Student: The target is the transcriptional regulator BlaI from Actinomycetes: MKRLGDLEAEVMNVLWQCDRPQSVHDLRERMADRNPAYTTILTVVTHLHEKGWVERTKQSRAYLYSPVQSRAEATSQALREILDTSTDSAAVLMHFAKTVTDDELDALRGNLPDANR

The starting nanobody, numbered sequentially, is: QVQLQESGGGLVQAGGSLRLSCAASGRSLSTFTVGWFRQAPGKEREFVAAISWSDDSTKYVDSVKGRFTISRDNSKNTVYLEMNSLKPEDTAVYYCGATYMRRIPSRLEAVMRYWGQGTQVTVSS

Computed backbone of the complex, before any changes:
């Protein structure tokens, strides 16, 4: 499982709340309570890009950043990776299934792949 | 716990064609994004082509566009790279890699979880 540092995770959470790509300036404005330096945020988004968490496009004089995956997609990937590192993923799933709500079960039942596939 | 094995490499004359295979065991490739990479001697490994598992969209490095085609055959648990109009600069060890990501980021190599051992492609002039 790829791990993010605390500030990297916060920047991703901000990006996932946005409906369009964001510049470093935009991110600083959305994180004003922390008052992060421009170069601090630039370093973070550069690392996120190198790690494959964000894409960037140049617009005018600045890069704009957006998530490669939705929050749900990234979370699903992390869960799959946890299962794959377990020595008994069936047992893990059995224990998790005991916590599943009726609504979650209905959603899963409607989306489970065919057993033959 | 996916094992990847490349095959189909070899020696070919310039202008020729080869088809590489990336066969998987352990788990189905139908839920993996698969990429092909190549490494020439003394150089860093570079991206060649990828196919997304979510919608089968593809991406290619500019130098191979129009010449290489990536495809997926889930019934054989295999991803292919068809290489046409081969040039000497295509000479390299070709690796396939697989990632859980649904999409193809620009830094695809950074997100690969499983790698094959590679297959040699040599294009003579």
């Amino acid at each position: 499982m790829k791990r993010l540092g605390d500030l990297e995770a916060e920047v991703m959470n901000v990006l996932w709340q946005c409906d369009r790509p964001q510049s470093v300036h935009d991110l600083r404005e959305r994180m004003a309570d922390r008052n992060p330096a421009y170069t601090t945020i630039l370093t973070v988004v550069t690392h996120l890009h190198e790690k494959g968490w964000v894409e960037r496009t140049k617009q005018s004089r600045a890069y704009l950043y957006s998530p490669v995956q939705s929050r749900a997609e990234a979370t699903s990937q992390a869960l799959r990776e946890i299962l794959d590192t377990s020595t008994d993923s069936a047992a893990v799933l059995m224990h998790f299934a005991k916590t599943v709500t009726d609504d979650e079960l209905d959603a899963l039942r409607g989306n489970l792949p065919d057993a033959n596939r | 716990q996916v094992q990847l094995q490349e095959s189909g490499g070899g020696l070919v004359q310039a202008g020729g064609s080869l088809r590489l295979s990336c066969a998987a065991s352990g788990r189905s490739l139908s839920t993996f994004t698969v990429g092909w990479f190549r490494q020439a001697p003394g150089k860093e490994r570079e991206f060649v082509a990828a196919i997304s598992w979510s919608d089968d969209s593809t991406k290619y490095v500019d130098s191979v566009k129009g010449r290489f085609t990536i495809s997926r055959d889930n019934s054989k648990n295999t991803v292919y790279l068809e290489m046409n109009s081969l040039k000497p600069e295509d000479t390299a060890v070709y690796y396939c890699g697989a990632t859980y990501m649904r999409r193809i980021p620009s830094r695809l190599e950074a997100v690969m979880r499983y790698w094959g051992q590679g297959t040699q492609v040599t294009v003579s002039s």

All structures and binding outcomes here are computed predictions, and none has been measured.

What happens in the first trial, with p.Tyr100Ser and p.Met101Tyr in the nanobody's CDR3?

Tutor: The pair is strongly disfavored by the calculation against the starting design, our reference. Tyr100 lies against the target's helical Gln77, Arg80, Glu81 and Asp84, hydrogen-bonding to Asp84, while Met101 rests on its loop residues Val68 and Gln69. The variant has no reliable placement, perhaps because serine covers too little or tyrosine crowds the loop.

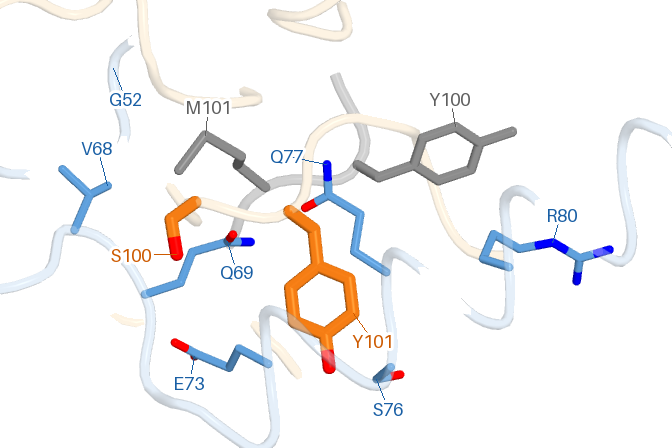
Mutations p.Tyr100Ser and p.Met101Tyr near target Gln69, Gln77 and Arg80, with old side chains gray, new ones orange and target residues blue. Dashes in these pictures mark polar contacts in a single prediction; the text follows the consensus of the predictions, so the two can differ.

Student: What about p.Arg102Ile with p.Pro105Ser, also in CDR3?

Tutor: They come out about level, so the reference stays. Ile102 keeps arginine's contact with target Glu73 and adds a backbone hydrogen bond to target Gln69. Ser105, however, only grazes target Val68, where proline sat snugly. Gains and losses may cancel.

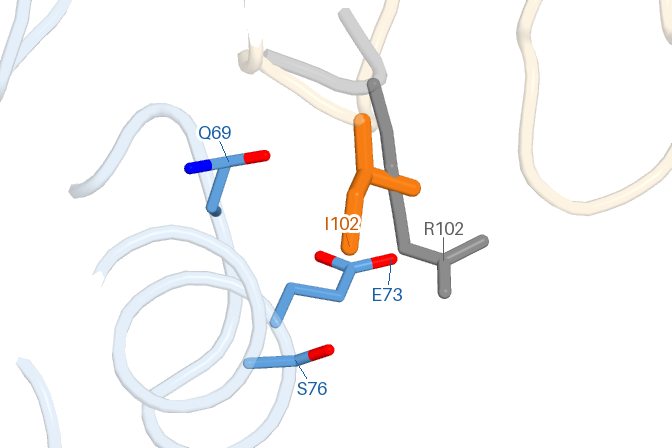
Mutation p.Arg102Ile beside target Gln69, Glu73 and Ser76.

Student: And p.Met101Gly with p.Arg113Ser?

Tutor: That variant falls far behind in the prediction, and its position on the target is uncertain. It gives up both methionine's packing and the salt bridge from CDR3's Arg113 to target Glu81. Either loss could be responsible.

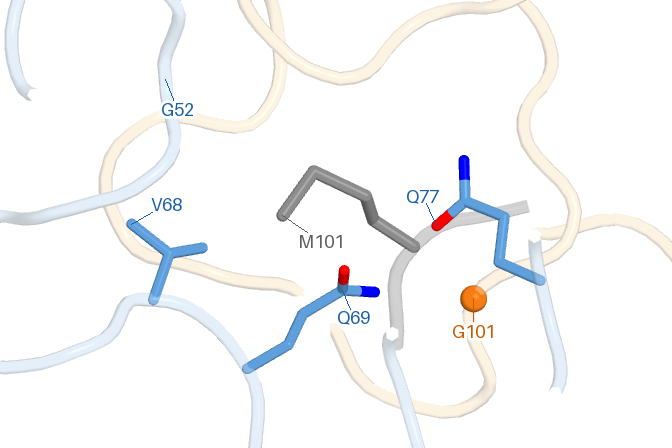
Mutation p.Met101Gly near target Val68, Gln69 and Gln77.

Student: How do p.Arg102Trp and p.Arg103Ala fare?

Tutor: The calculation heavily disfavors them. The reference's Arg103 packs against target Val68, hydrogen-bonds to its backbone and forms a salt bridge with target Glu73. Alanine's methyl group cannot replace that, and tryptophan may be too bulky, but no dependable complex emerges to separate these explanations.

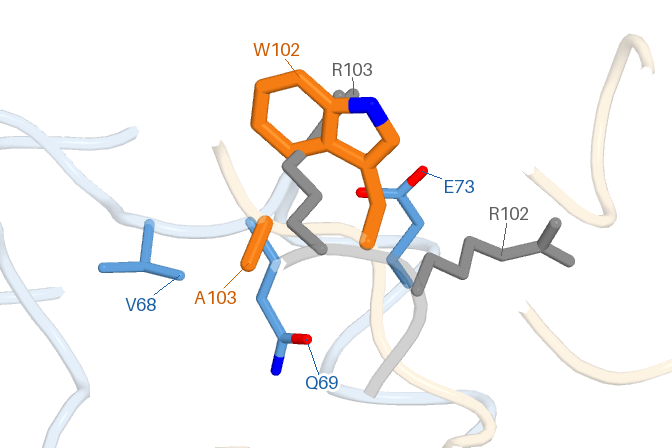
Mutations p.Arg102Trp and p.Arg103Ala beside target Val68, Gln69 and Glu73.

Student: Suppose we combine p.Tyr100Phe and p.Ser106Pro.

Tutor: They come out far behind, without a settled pose. Phenylalanine lacks tyrosine's hydrogen-bonding hydroxyl. Ser106, in CDR3, bonds to the target's His49 and strand residue Glu55, reaching the latter through its backbone too. Proline has neither a hydroxyl nor a backbone NH, so both mutations plausibly cost polar contacts.

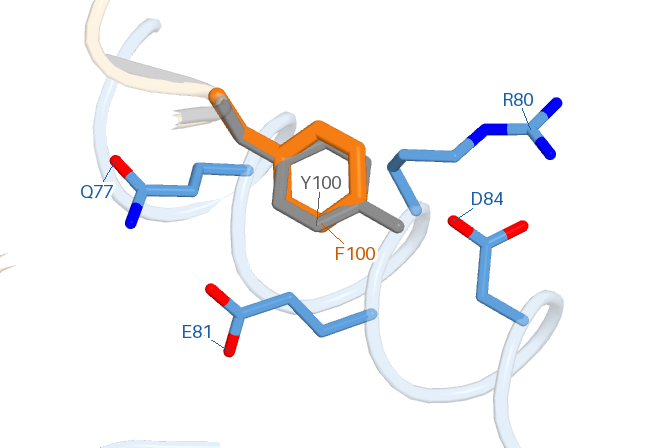
Mutation p.Tyr100Phe overlaid on the reference pose, near target Gln77, Arg80, Glu81 and Asp84.

Student: What does p.Ala110Glu do alone?

Tutor: It is sharply disfavored. Ala110, in CDR3, sits against the target's helical Lys51. Glutamate might seem a natural partner for lysine, yet the variant finds no convincing placement. Possibly it is too large here, or is repelled by target Glu50.

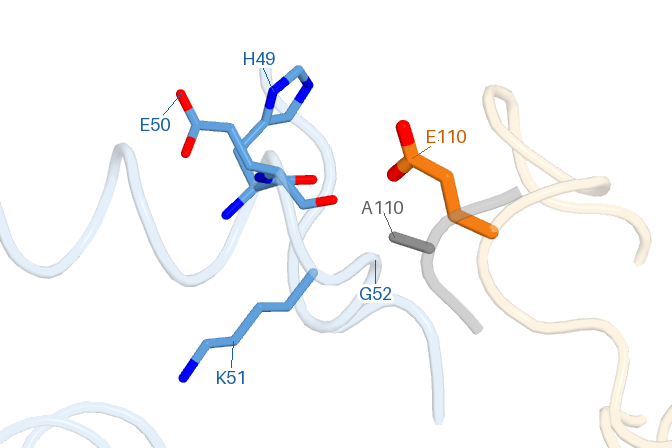
Mutation p.Ala110Glu near target His49, Glu50, Lys51 and Gly52.

Student: And p.Arg102Tyr alone?

Tutor: It comes out ahead in the prediction and becomes the reference. Where arginine packed only on target Glu73, tyrosine lies against Glu73, Ser76 and Gln77, hydrogen-bonds to Ser76, and bonds through its backbone to Gln69. A flat ring with a polar tip appears to suit this helix face. The binder's Met101 and Arg103 also gain packing, though Ala110 loses its contact.

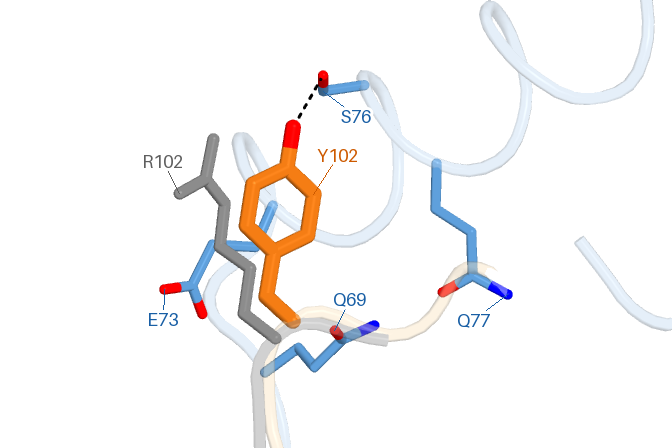
Mutation p.Arg102Tyr beside target Gln69, Glu73, Ser76 and Gln77.

Student: What comes of p.Arg103Ile with p.Pro105Arg?

Tutor: The prediction puts them far behind the new reference, with no trustworthy pose. Isoleucine cannot keep Arg103's salt bridge to target Glu73, and a long, charged arginine may fit poorly where compact Pro105 meets target Val68.

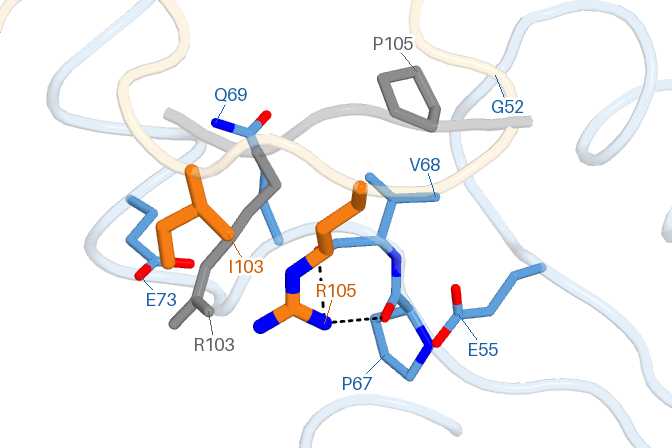
Mutations p.Arg103Ile and p.Pro105Arg near target Glu55, Val68 and Glu73.

Student: How about p.Ser106Asp with p.Arg113Phe?

Tutor: The calculation finds little difference, and the reference stands. Asp106 still hydrogen-bonds to target His49 and adds a bond to the backbone of target Arg56, but trades serine's bonds to Glu55 for packing against that like-charged residue. Phe113 loses the salt bridge and merely brushes target Met1 and Glu81. That bridge seems dispensable, at least in this combination.

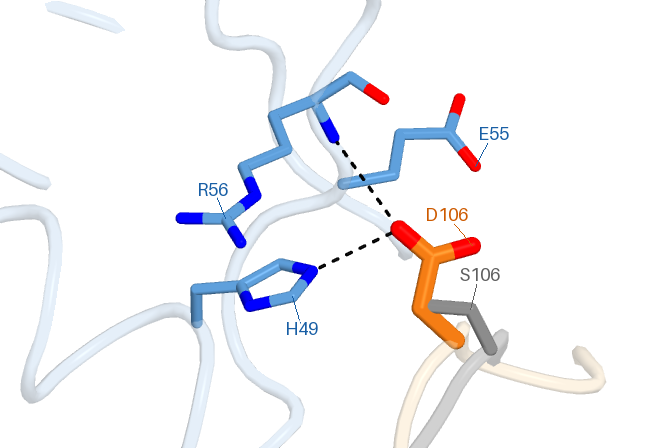
Mutation p.Ser106Asp beside target His49, Glu55 and Arg56.

Student: What about p.Arg27Trp, in CDR1, with p.Ser106His?

Tutor: This pair is strongly disfavored, and its placement is unresolved. The binder's Arg27 forms a salt bridge with target Asp84, despite lying near positive Arg80. Tryptophan forfeits that bridge, while histidine may be too large for serine's spot beside target Glu55.

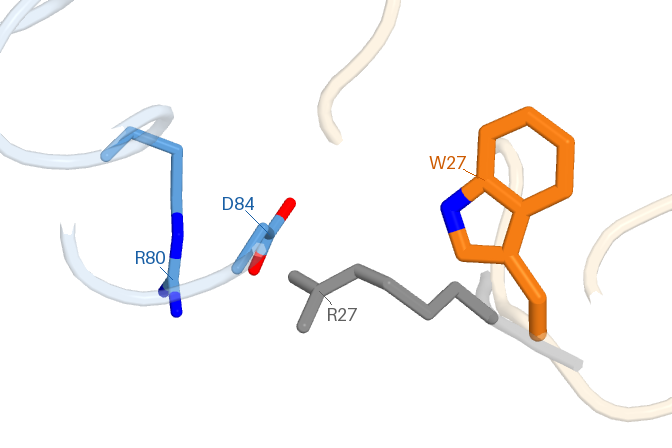
Mutation p.Arg27Trp overlaid on the reference pose, near target Arg80 and Asp84.

Student: And p.Arg103Leu with p.Ser106Gly?

Tutor: They trail far behind in the prediction, lacking a reliable pose. Leucine removes the charge facing target Glu73, and glycine removes serine's hydroxyl. Each replacement of Arg103 has been heavily disfavored, which suggests it matters, though each came with another mutation.

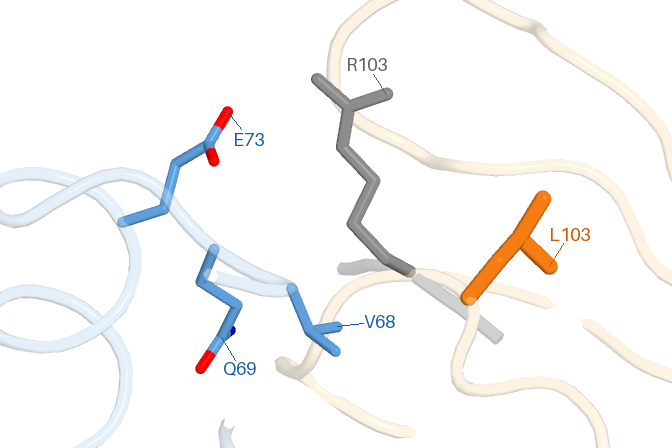
Mutation p.Arg103Leu beside target Val68, Gln69 and Glu73.

Student: What if p.Tyr100Leu accompanies p.Ser106Pro?

Tutor: The calculation disfavors that by a wide margin and cannot place the binder with confidence. Leucine's side chain offers target Asp84 no hydrogen bond, and proline again removes serine's donors. Since the phenylalanine variant also carried Pro106, proline alone could explain both results.

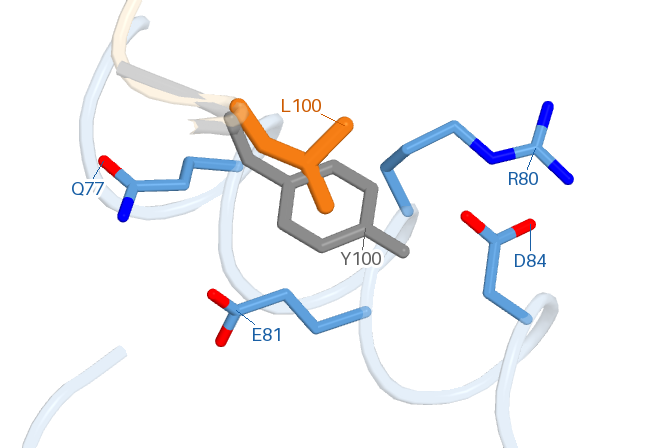
Mutation p.Tyr100Leu overlaid on the reference pose, near target Gln77, Arg80, Glu81 and Asp84.

Student: How do p.Tyr100Arg and p.Arg107His compare?

Tutor: They are favored by the calculation, and both enter the reference. Arg100 replaces tyrosine's hydrogen bond to target Asp84 with a salt bridge. It still packs on target Arg80 and Glu81, despite Arg80's like charge, but leaves Gln77. His107, in CDR3, lies against target His49 and Glu50 as arginine did, while the binder's Ser106 loses its bond to His49. The new bridge is a plausible cause, but neither mutation is tested alone.

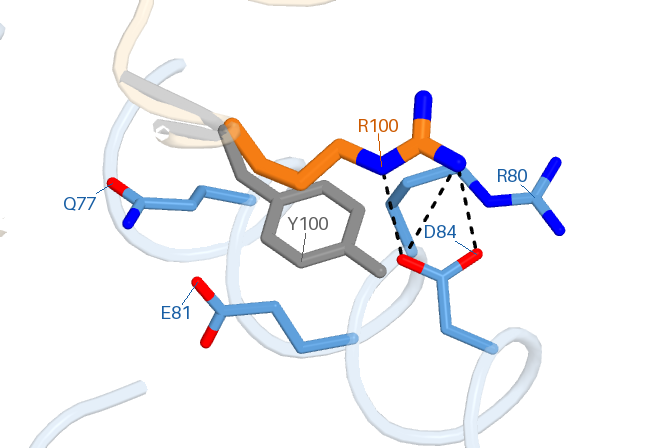
Mutation p.Tyr100Arg beside target Gln77, Arg80, Glu81 and Asp84.

Student: What happens with p.Tyr102Arg and p.His107Arg?

Tutor: Restoring both arginines puts the design far behind in the prediction. Arg102 only skims target Gln69 and Glu73, losing tyrosine's packing and hydrogen bonds, and its binder neighbors lose packing too. Arg107 keeps histidine's contacts but brings its charge near target Arg56. This fits the earlier advantage of Tyr102, though repulsion may contribute.

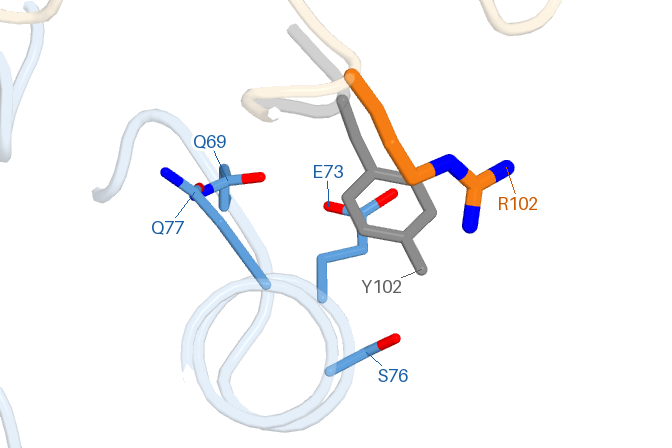
Mutation p.Tyr102Arg beside target Gln69, Glu73, Ser76 and Gln77.

Student: And p.Thr99Asn with p.Val111Thr, both in CDR3?

Tutor: These come out ahead and are carried into the reference. Thr99 had only a glancing contact with target Gln77, and asparagine has no consistent one. Thr111, like valine, just brushes target Lys51 and Gly52. The binder's Arg103 gains a backbone hydrogen bond to target Gln69, but the mutated residues' own contacts don't explain the result.

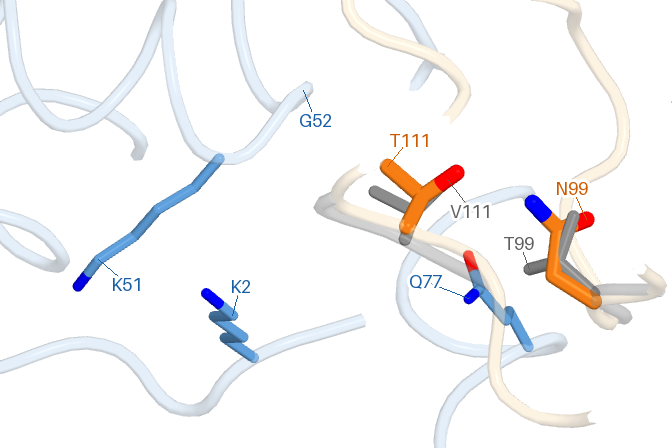
Mutations p.Thr99Asn and p.Val111Thr near target Lys51, Gly52 and Gln77.

Student: What about p.Met101Ser with p.Arg113Lys?

Tutor: They are heavily disfavored, yielding no credible pose. Serine probably cannot fill methionine's place against target Gln69 and Gln77. Lysine keeps the charge but may not reproduce Arg113's links to target Glu81 and the Met1 backbone. Since a Phe113 variant held level earlier, losing methionine is the likelier cause.

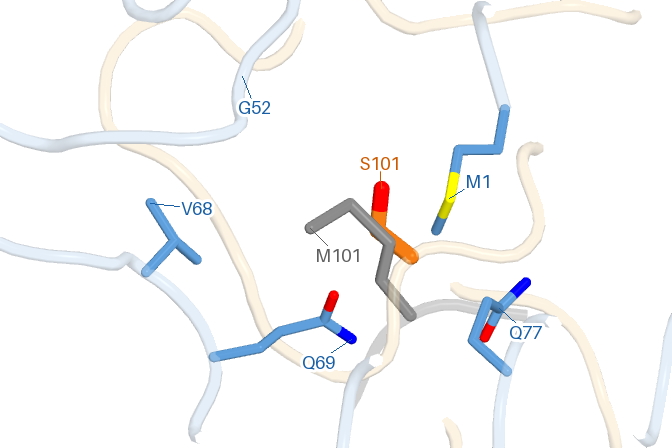
Mutation p.Met101Ser near target Val68, Gln69 and Gln77.

Student: Which design is best overall?

Tutor: The one carrying p.Thr99Asn, p.Tyr100Arg, p.Arg102Tyr, p.Arg107His and p.Val111Thr. It comes out far ahead of the start, with a confidently predicted interface: QVQLQESGGGLVQAGGSLRLSCAASGRSLSTFTVGWFRQAPGKEREFVAAISWSDDSTKYVDSVKGRFTISRDNSKNTVYLEMNSLKPEDTAVYYCGANRMYRIPSHLEATMRYWGQGTQVTVSS

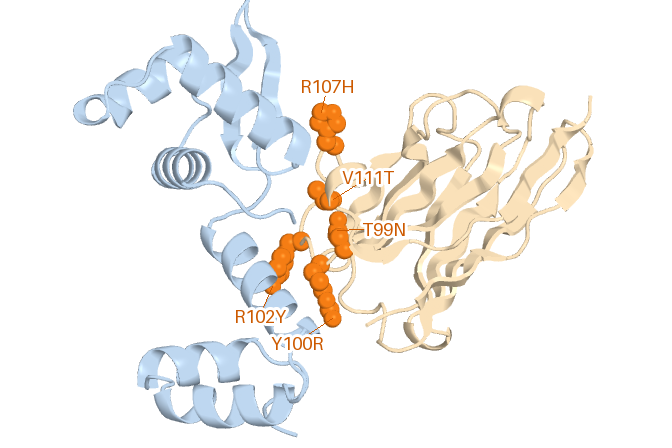
The final complex, with the target pale blue, the binder pale orange and side chains that differ from the start as orange spheres.

Student: So what does this target want from a binder?

Tutor: The predictions favor a CDR3 that pairs positive charges with the target's acidic helix residues and packs closely between them. The binder's Arg100, joined by Arg27 from CDR1, bridges to target Asp84, Arg103 to Glu73, and the seemingly more replaceable Arg113 to Glu81. Tyrosine at 102 has the clearest support, covering target Glu73, Ser76 and Gln77, with flexible Met101 packing alongside.

Further along the loop, they favor compact Pro105 against target Gly52 and Val68, a small hydrogen-bonding residue at 106 beside target Glu55, and His107 against target His49 and Glu50.

They disfavor glutamate at 110 and, relative to tyrosine, arginine at 102. Replacing Met101, removing the charge at 27 or 103, and putting proline, glycine or histidine at 106 also look risky, although that evidence comes only from paired mutations.